# Covering a Greasy Patch Ringed with Charge: A Minibinder for Thioredoxin

How does a small protein hold a surface that is greasy in the middle and charged at the rim? The target here is thioredoxin from Pseudomonadota, a protein best known for reducing disulfide bonds in other proteins. The site offers an exposed tryptophan and a phenylalanine, some glycines with no side chain to grip, several lysines and arginines, and one nearby aspartate. A binder has to bury the aromatic surface without leaving the charges unanswered.

The binder is a 63-residue minibinder that meets this site with two helices and the loop between them. Every structure and every binding outcome below comes from computation; none was measured in a laboratory.

Target sequence: MDFLCDVGEADFEERVVARSHQVPVLVDIGAGWCGPCRVLTPLLERLAKEYGGAFVLANVDADENMKLAGRHKVRGFPTVIAYSRGGEIDRFHSAQTEGFLRRFIDGVIARHAAQAAGQLA

Starting binder sequence: DEEMTEEEFMREFEEFLDDFEQFFREMVANGEMNEEEYRRKFERYREAYLDYFEERFERERRR

Modelled complex:
Amino acid sequence: MDFLCDVGEADFEERVVARSHQVPVLVDIGAGWCGPCRVLTPLLERLAKEYGGAFVLANVDADENMKLAGRHKVRGFPTVIAYSRGGEIDRFHSAQTEGFLRRFIDGVIARHAAQAAGQLA
Amino acid sequence: DEEMTEEEFMREFEEFLDDFEQFFREMVANGEMNEEEYRRKFERYREAYLDYFEERFERERRR
Repeated sequence: MDFLCDVGEADFEERVVARSHQVPVLVDIGAGWCGPCRVLTPLLERLAKEYGGAFVLANVDADENMKLAGRHKVRGFPTVIAYSRGGEIDRFHSAQTEGFLRRFIDGVIARHAAQAAGQLA
Repeated sequence: DEEMTEEEFMREFEEFLDDFEQFFREMVANGEMNEEEYRRKFERYREAYLDYFEERFERERRR
């Protein structure tokens, strides 16, 4: 699936930053020892499939990619960062309800589309 | 001007590291890791975060 991947330091620029010019990318930064991460990640994966490629989910294991977590100034797990057009446009942290996730995702998709249609600073 | 001073950059990293350390303390309090794991794991994250800063600062200096 092109909209669901595991990403690390070596391919982050290509699979997240560059990719976010075509489709929003949600970067899920977490760790296996983190209980809330084990709840959130499967939920995001299910939503990525349901949304059919309207956004890309990039899962990052922070224990294996500590510099990438540092780059994003991650202060706790899970942290989800939305990328659009090469840059971060929104983020949240900690476990969330499915309703919250849907609103977050819908907002990211809408902002991505709005930037393409008539970006105004 | 276009780049932060090293002191400003380090101050920003230290501020968010304080928040990140609180997250680890919560994990200890919740029983998801013990004190020994906390000390080792947080230290490794701290070192990796600082290493990222040094790499970025060096790259910008070469410009």

In the starting design, helix 1 lays F16, D19, F20, F23, F24 and M27 along the target, the loop adds E32 and M33, and helix 2 brings K41, R44, Y45, A48, Y49, D51, Y52 and E55. Each design below is compared with the current lead, which at first is this starting design.

## 1. R44G and E55N

What happens when two helix 2 side chains are cut back, with R44 becoming glycine and E55 becoming asparagine? The model predicts a large loss, so the current lead stays. In the lead, binder R44 lies against target M66, and E55 forms a salt bridge with target K67. The new design has no reliably predicted pose, so its contacts can't be read. One plausible reason is that glycine has no side chain to cover M66 and asparagine has no charge to offer K67, though the pair can't be separated.

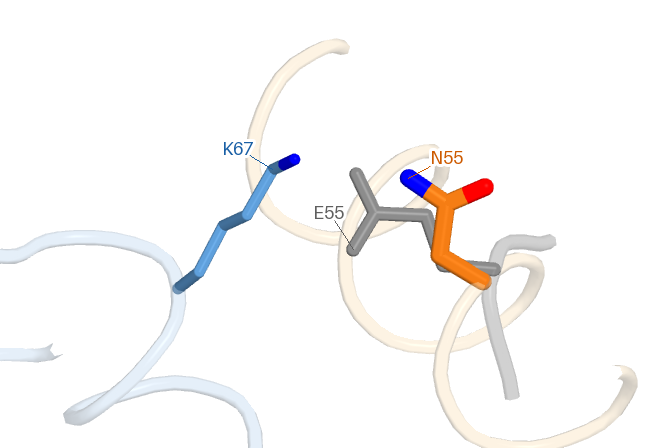
Close-up of E55N, with the variant laid onto the earlier design's pose: old side chain gray, new one orange, target K67 blue. Throughout, dashed lines are the polar contacts of just the one model drawn; a bond that most other predictions lack is treated as absent in the text.

## 2. Y45W

Can the tyrosine in the middle of helix 2 become a larger aromatic, tryptophan? Predicted affinity decreases, and Y45 is kept. This tyrosine does two jobs in the lead: it covers target A62, M66 and F77, and it hydrogen-bonds to D63, through both that residue's backbone and its side chain. No confident placement emerges for W45. Tryptophan is bulkier and lacks the hydroxyl group, which may cost it the polar half of the job.

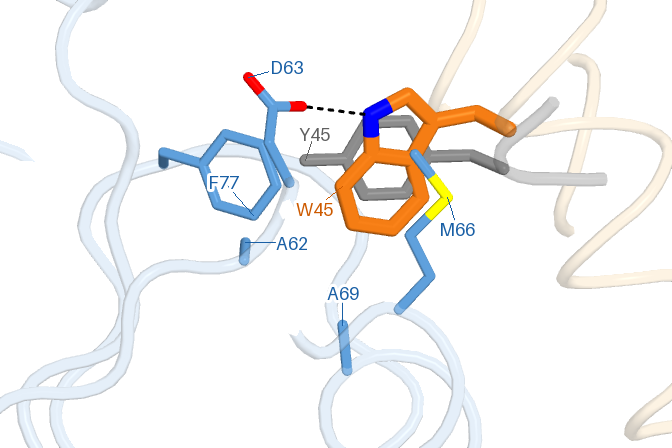
Close-up of Y45W beside target residues A62, D63, M66, A69 and F77.

## 3. F13Y, F23Y and E55V

What if two helix 1 phenylalanines, F13 and F23, each gain a hydroxyl as tyrosine, while E55 on helix 2 becomes valine? This design is less likely to bind than the lead, by the model, and none of the three edits is carried forward. F13 has no steady contact with the target, but F23 sits on target W33, G76 and F77, and E55 pairs with K67. The new pose is too uncertain to show what replaces these contacts. Valine can't form the salt bridge, which may contribute, but the edits came together and the blame can't be assigned.

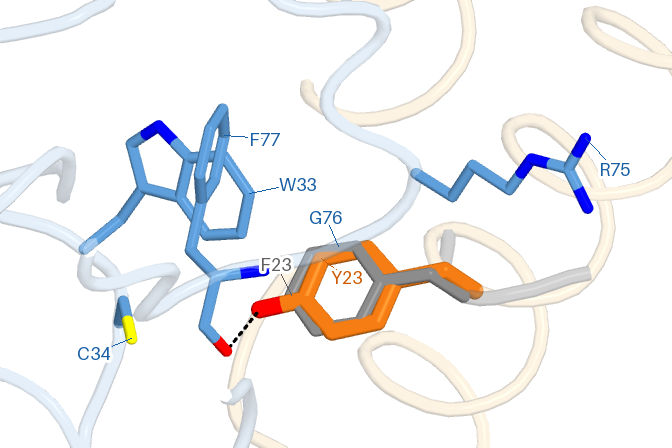
Close-up of F23Y beside target residues W33, C34, R75, G76 and F77.

## 4. F24D, Y45P and E55A

How does the complex respond when F24 on helix 1 becomes aspartate, and Y45 and E55 on helix 2 become proline and alanine? The edits are predicted to destabilize the complex severely, so the lead is unchanged. F24 rests on target W33, Y45 serves A62, D63, M66 and F77, and E55 holds K67. Again, the model gives no trustworthy pose for the variant. Proline tends to disrupt a helix when placed in its middle, so damage to the binder's own fold is a reasonable suspicion alongside the lost contacts.

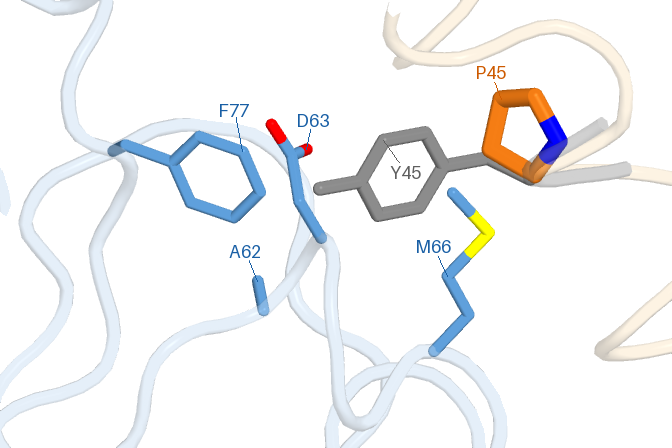
Close-up of Y45P, with the variant laid onto the earlier design's pose, beside target residues A62, D63, M66 and F77.

## 5. Y45F and E55D

Are gentler edits tolerated, with Y45 losing only its hydroxyl as phenylalanine and E55 keeping its charge as the shorter aspartate? There is a predicted loss, and both original residues remain. Phenylalanine could in principle still cover A62, M66 and F77, but it can't hydrogen-bond to D63 through its side chain. Aspartate could still attract K67, though with less reach. With the pose unresolved, the missing hydroxyl is a likely contributor rather than a proven one.

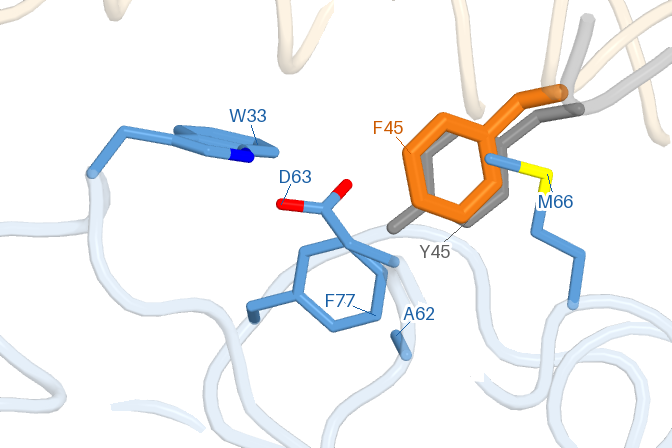
Close-up of Y45F beside target residues W33, A62, D63, M66 and F77.

## 6. F16L

Does position 16 on helix 1 need an aromatic ring, or will leucine do? The swap brings a large predicted gain, and L16 joins the current lead. Before the edit, F16 lies against target K73 and R75; afterwards, L16 touches the same two residues. The contact list therefore doesn't explain the improvement. Leucine is smaller and may simply fit better beside these two long side chains.

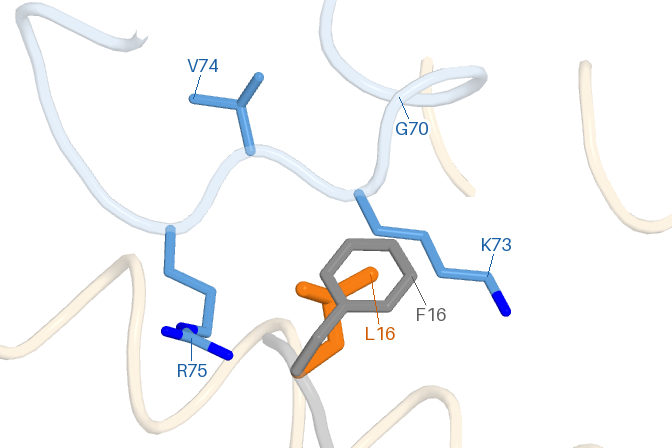
Close-up of F16L beside target residues G70, K73, V74 and R75.

## 7. E32F, E43Q and D51E

What follows when the loop's E32 becomes phenylalanine, while on helix 2 E43 becomes glutamine and D51 becomes glutamate? Predicted affinity is higher, a plain improvement, and all three edits enter the lead. In the previous lead, E32 forms a salt bridge with target R38. F32 gives that up and covers target G35 and P36 instead. Position 43 has no steady target contact in either version, and E51 keeps both the contact and the salt bridge that D51 makes with K67. The new greasy contact at position 32 is the clearest change and may be the source of the gain, but the three edits were not tested apart.

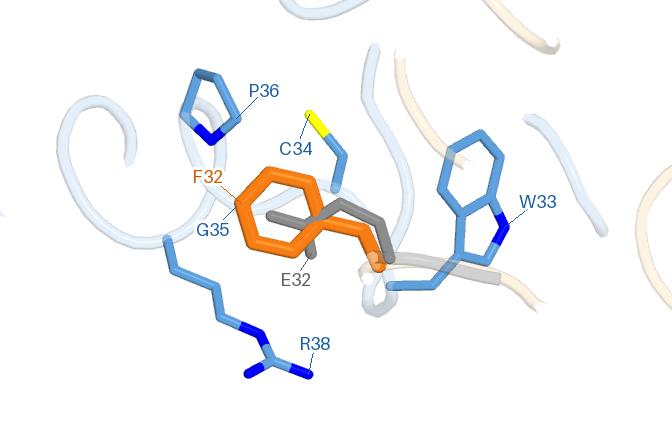
Close-up of E32F beside target residues W33, C34, G35, P36 and R38.

## 8. L16I, F20L and Y45T

Can three contact residues all shrink or change shape at once, with L16 to isoleucine and F20 to leucine on helix 1, and Y45 to threonine on helix 2? By the model, this design is far less likely to bind, and the lead keeps its residues. I16 still touches K73 and R75. L20 stays on R75 but loses F20's contacts with G76 and F77. T45 changes most: the hydrogen bonds to A62 and D63 vanish, and only a faint touch on M66 is left. Threonine is probably too small to do tyrosine's work here, although the other two edits may share the cost.

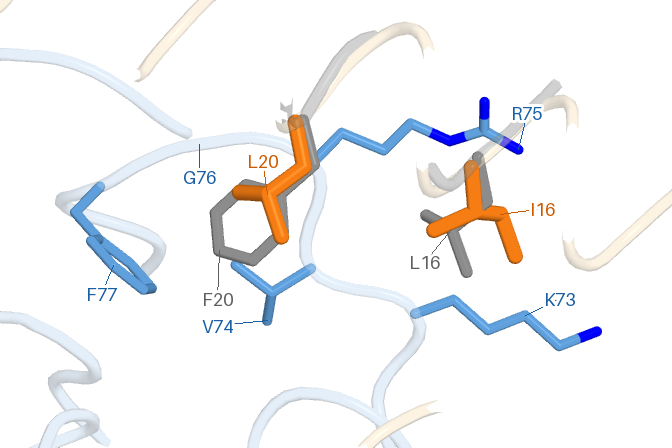
Close-up of F20L and L16I beside target residues K73, V74, R75, G76 and F77.

## 9. D19E and F20M

What if D19 on helix 1 is lengthened to glutamate while its neighbor F20 becomes the flexible, nonaromatic methionine? The pair is predicted to destabilize the complex, and the lead stands. E19 retains D19's salt bridge and packing with target R75. M20 still reaches R75 and F77 but no longer touches G76. That lost contact is a modest clue, and the contacts alone don't show which edit matters more.

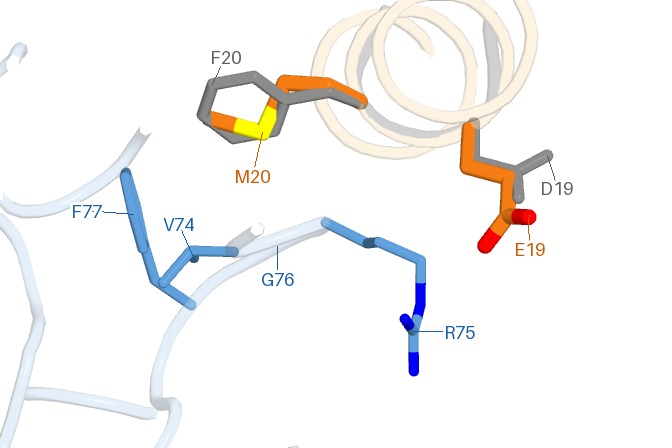
Close-up of F20M and D19E beside target residues V74, R75, G76 and F77.

## 10. L16D, F32V and E51K

How does the complex fare with a charge at position 16, as aspartate, a smaller side chain in the loop, as valine at 32, and a reversed charge on helix 2, as lysine at 51? The result is a large predicted loss, and nothing is carried forward. The lead has L16 on K73 and R75, F32 on G35 and P36, and E51 paired with K67. The variant's own pose is not dependable. K51 would bring a positive charge toward the positive K67, a likely source of repulsion, but its share of the loss is unknown.

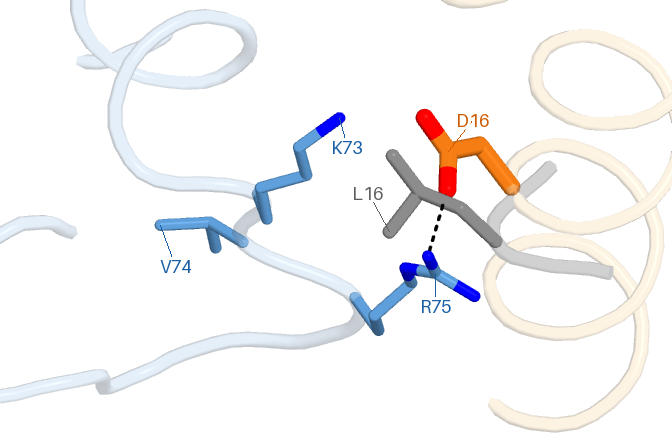
Close-up of L16D beside target residues K73, V74 and R75.

## 11. M33L and Y38G

Can the loop's M33 become leucine while Y38, near the start of helix 2, becomes glycine? Predicted affinity increases plainly, and both edits join the lead. L33 covers target W33 just as M33 does, and position 38 has no steady target contact before or after. The listed contacts leave the gain unexplained. Leucine's stiffer side chain may suit the tryptophan better, but Y38G could equally be responsible.

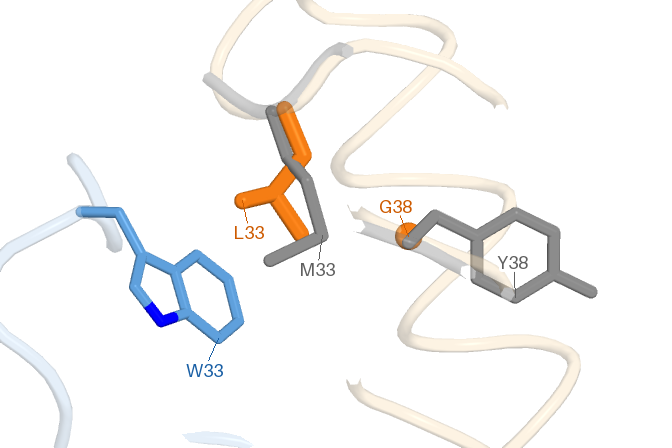
Close-up of M33L and Y38G beside target residue W33.

## 12. E3P, F20L and E21R

What do proline at position 3 near the binder's start, leucine at 20 and arginine at 21 do together? Predicted affinity stays about level, so the lead is retained. Positions 3 and 21 have no steady target contact in either version. L20 keeps R75 but gives up G76 and F77, apparently at little net cost in this combination.

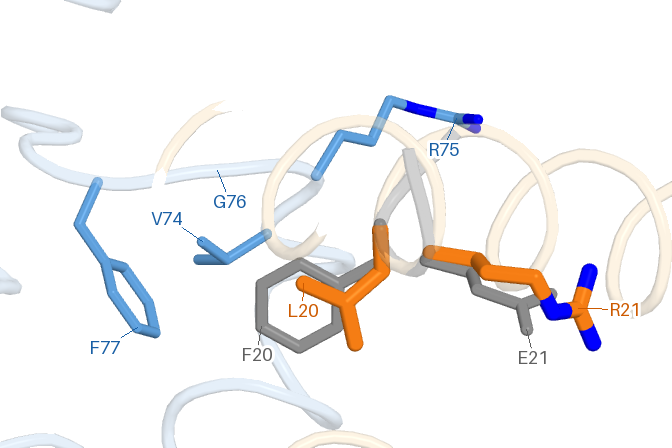
Close-up of F20L and E21R beside target residues V74, R75, G76 and F77.

## 13. D1S, E15D and F20L

Does F20L behave differently alongside serine at position 1 and aspartate at position 15? The model sees no real difference from the lead, which stays in place. Position 1 has no steady target contact, and position 15 only grazes R75 as either acid. L20 again holds R75 alone.

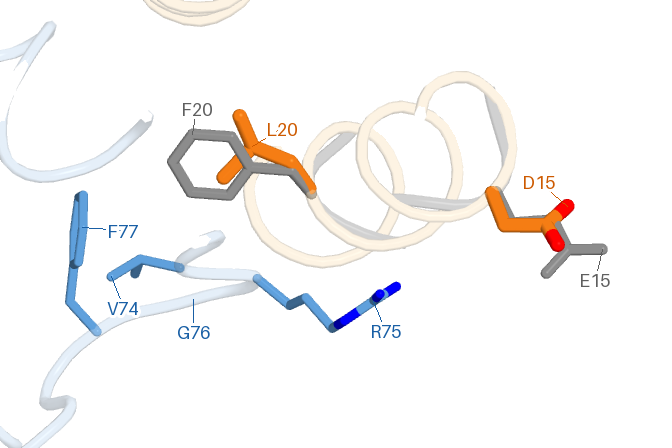
Close-up of F20L and E15D beside target residues V74, R75, G76 and F77.

## 14. D18E, F20L and E47A

And with glutamate at 18 on helix 1 and alanine at 47 on helix 2 beside F20L? The design is predicted to bind about as well as the lead, and no edit is adopted. Neither 18 nor 47 makes steady target contact before or after, while L20 shows the same reduced contact with R75.

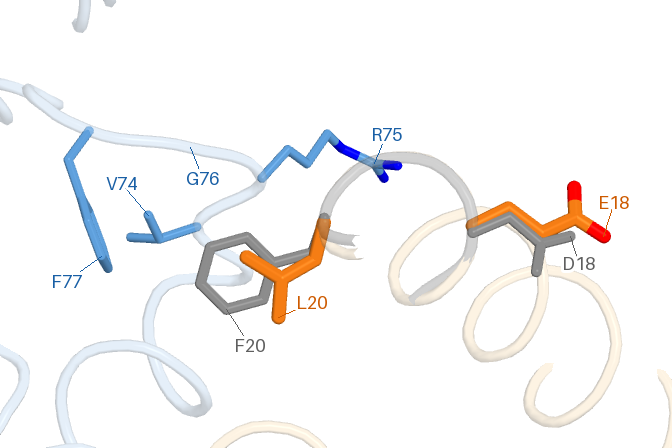
Close-up of F20L and D18E beside target residues V74, R75, G76 and F77.

## 15. F23D, L33I and Y45M

What happens when F23 becomes the charged aspartate, the loop's L33 becomes isoleucine and Y45 becomes methionine? The model predicts a severe loss, and the lead holds. D23 drops W33 and F77's side chain, keeping G76 and a hydrogen bond to F77's backbone. I33 stays on target W33. M45 keeps M66 and F77 but loses A62 and its hydrogen bonds. Elsewhere, E12 pairs with K73, F20 reaches V74 and M27 reaches C34, while F53 leaves G70. Those gains don't offset the loss; a charged residue in place of a greasy one beside W33 is a likely part of the problem.

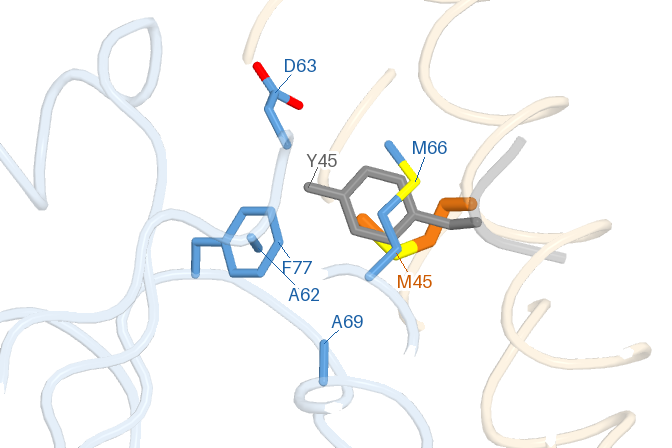
Close-up of Y45M beside target residues A62, D63, M66, A69 and F77.

## 16. F20L, E21R and F32Y

Can the loop's F32 take on a hydroxyl as tyrosine, together with F20L and E21R? Predicted affinity is essentially unchanged, and the lead remains. Y32 covers G35 and P36 as F32 does, which fits the idea that an aromatic ring suffices there. L20 keeps only R75, and position 21 still makes no steady contact.

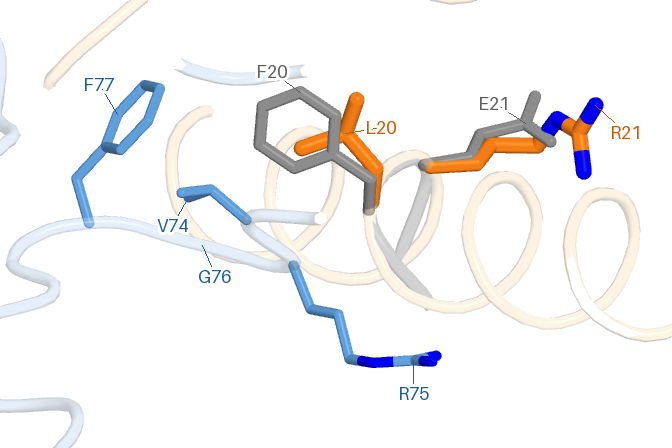
Close-up of F20L and E21R beside target residues V74, R75, G76 and F77.

## 17. F20L

What does F20L do alone? It brings no clear predicted change, and F20 stays in the lead. L20 rests on R75 but not on G76 or F77, so those two contacts seem to add little at this position. Nearby F23 also covers G76 and F77, which may be why.

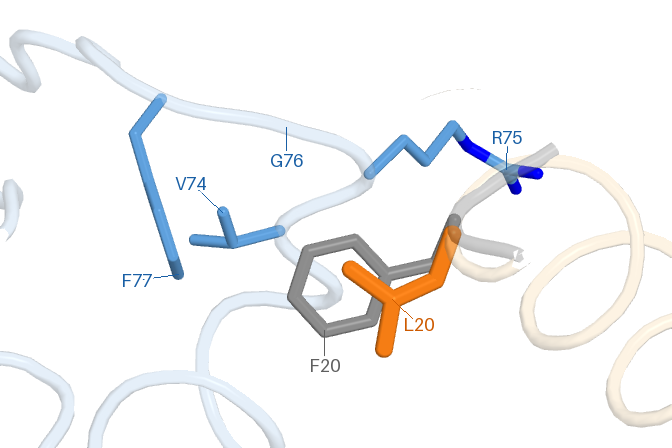
Close-up of F20L beside target residues V74, R75, G76 and F77.

## The overall best

The best design is the lead set by M33L and Y38G. Relative to the start it carries F16L, E32F, M33L, Y38G, E43Q and D51E, and its predicted improvement is large.

Final binder sequence: DEEMTEEEFMREFEELLDDFEQFFREMVANGFLNEEEGRRKFQRYREAYLEYFEERFERERRR

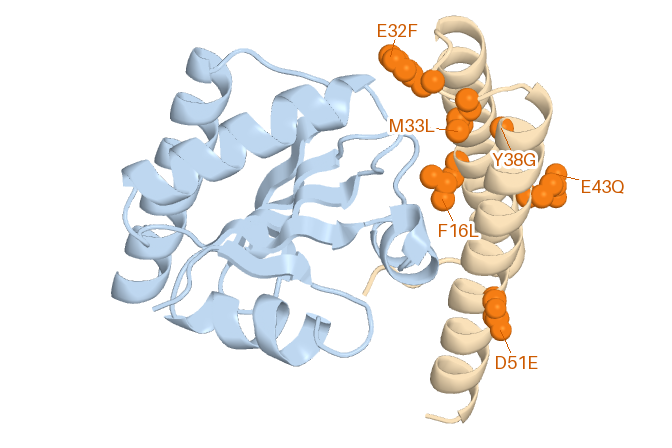
The whole final complex, with the target pale blue, the binder pale orange and the side chains that differ from the start shown as orange spheres.

## What this target wants from a binder

The predictions favor a greasy center. Binder F23, F24, M27 and L33 gather on target W33, with F23 also reaching G76 and F77. Designs that put aspartate at 23 or 24 fare badly, though always with other edits. At 33, leucine arrives with a gain and isoleucine with a loss, neither tested alone.

Position 45 gives the most consistent lesson: keep tyrosine, which combines a ring for A62, M66 and F77 with hydrogen bonds to D63. Tryptophan alone is predicted to be worse, and phenylalanine, threonine, methionine and proline all appear in losing combinations.

At the rim, the predictions favor acids facing the target's positive charges: D19 toward R75, and E51 and E55 toward K67. Be wary of a lysine at 51, seen only in a losing combination, and of altering E55, since every design that does so loses, even with aspartate. K41 answers D63 with the opposite charge, but it was never varied, nor were Y49 and Y52, which cover the stretch around A69, G70 and R71.

Position 16 favors leucine over phenylalanine, the clearest single gain. Position 32 appears to suit an aromatic ring over G35 and P36. Position 20 is forgiving: leucine matches phenylalanine, while methionine is doubtful because it was tried only with D19E. When refining such a binder, then, protect Y45 and the greasy center first, match the charges at the rim, and test edits singly wherever a combination leaves the cause unclear.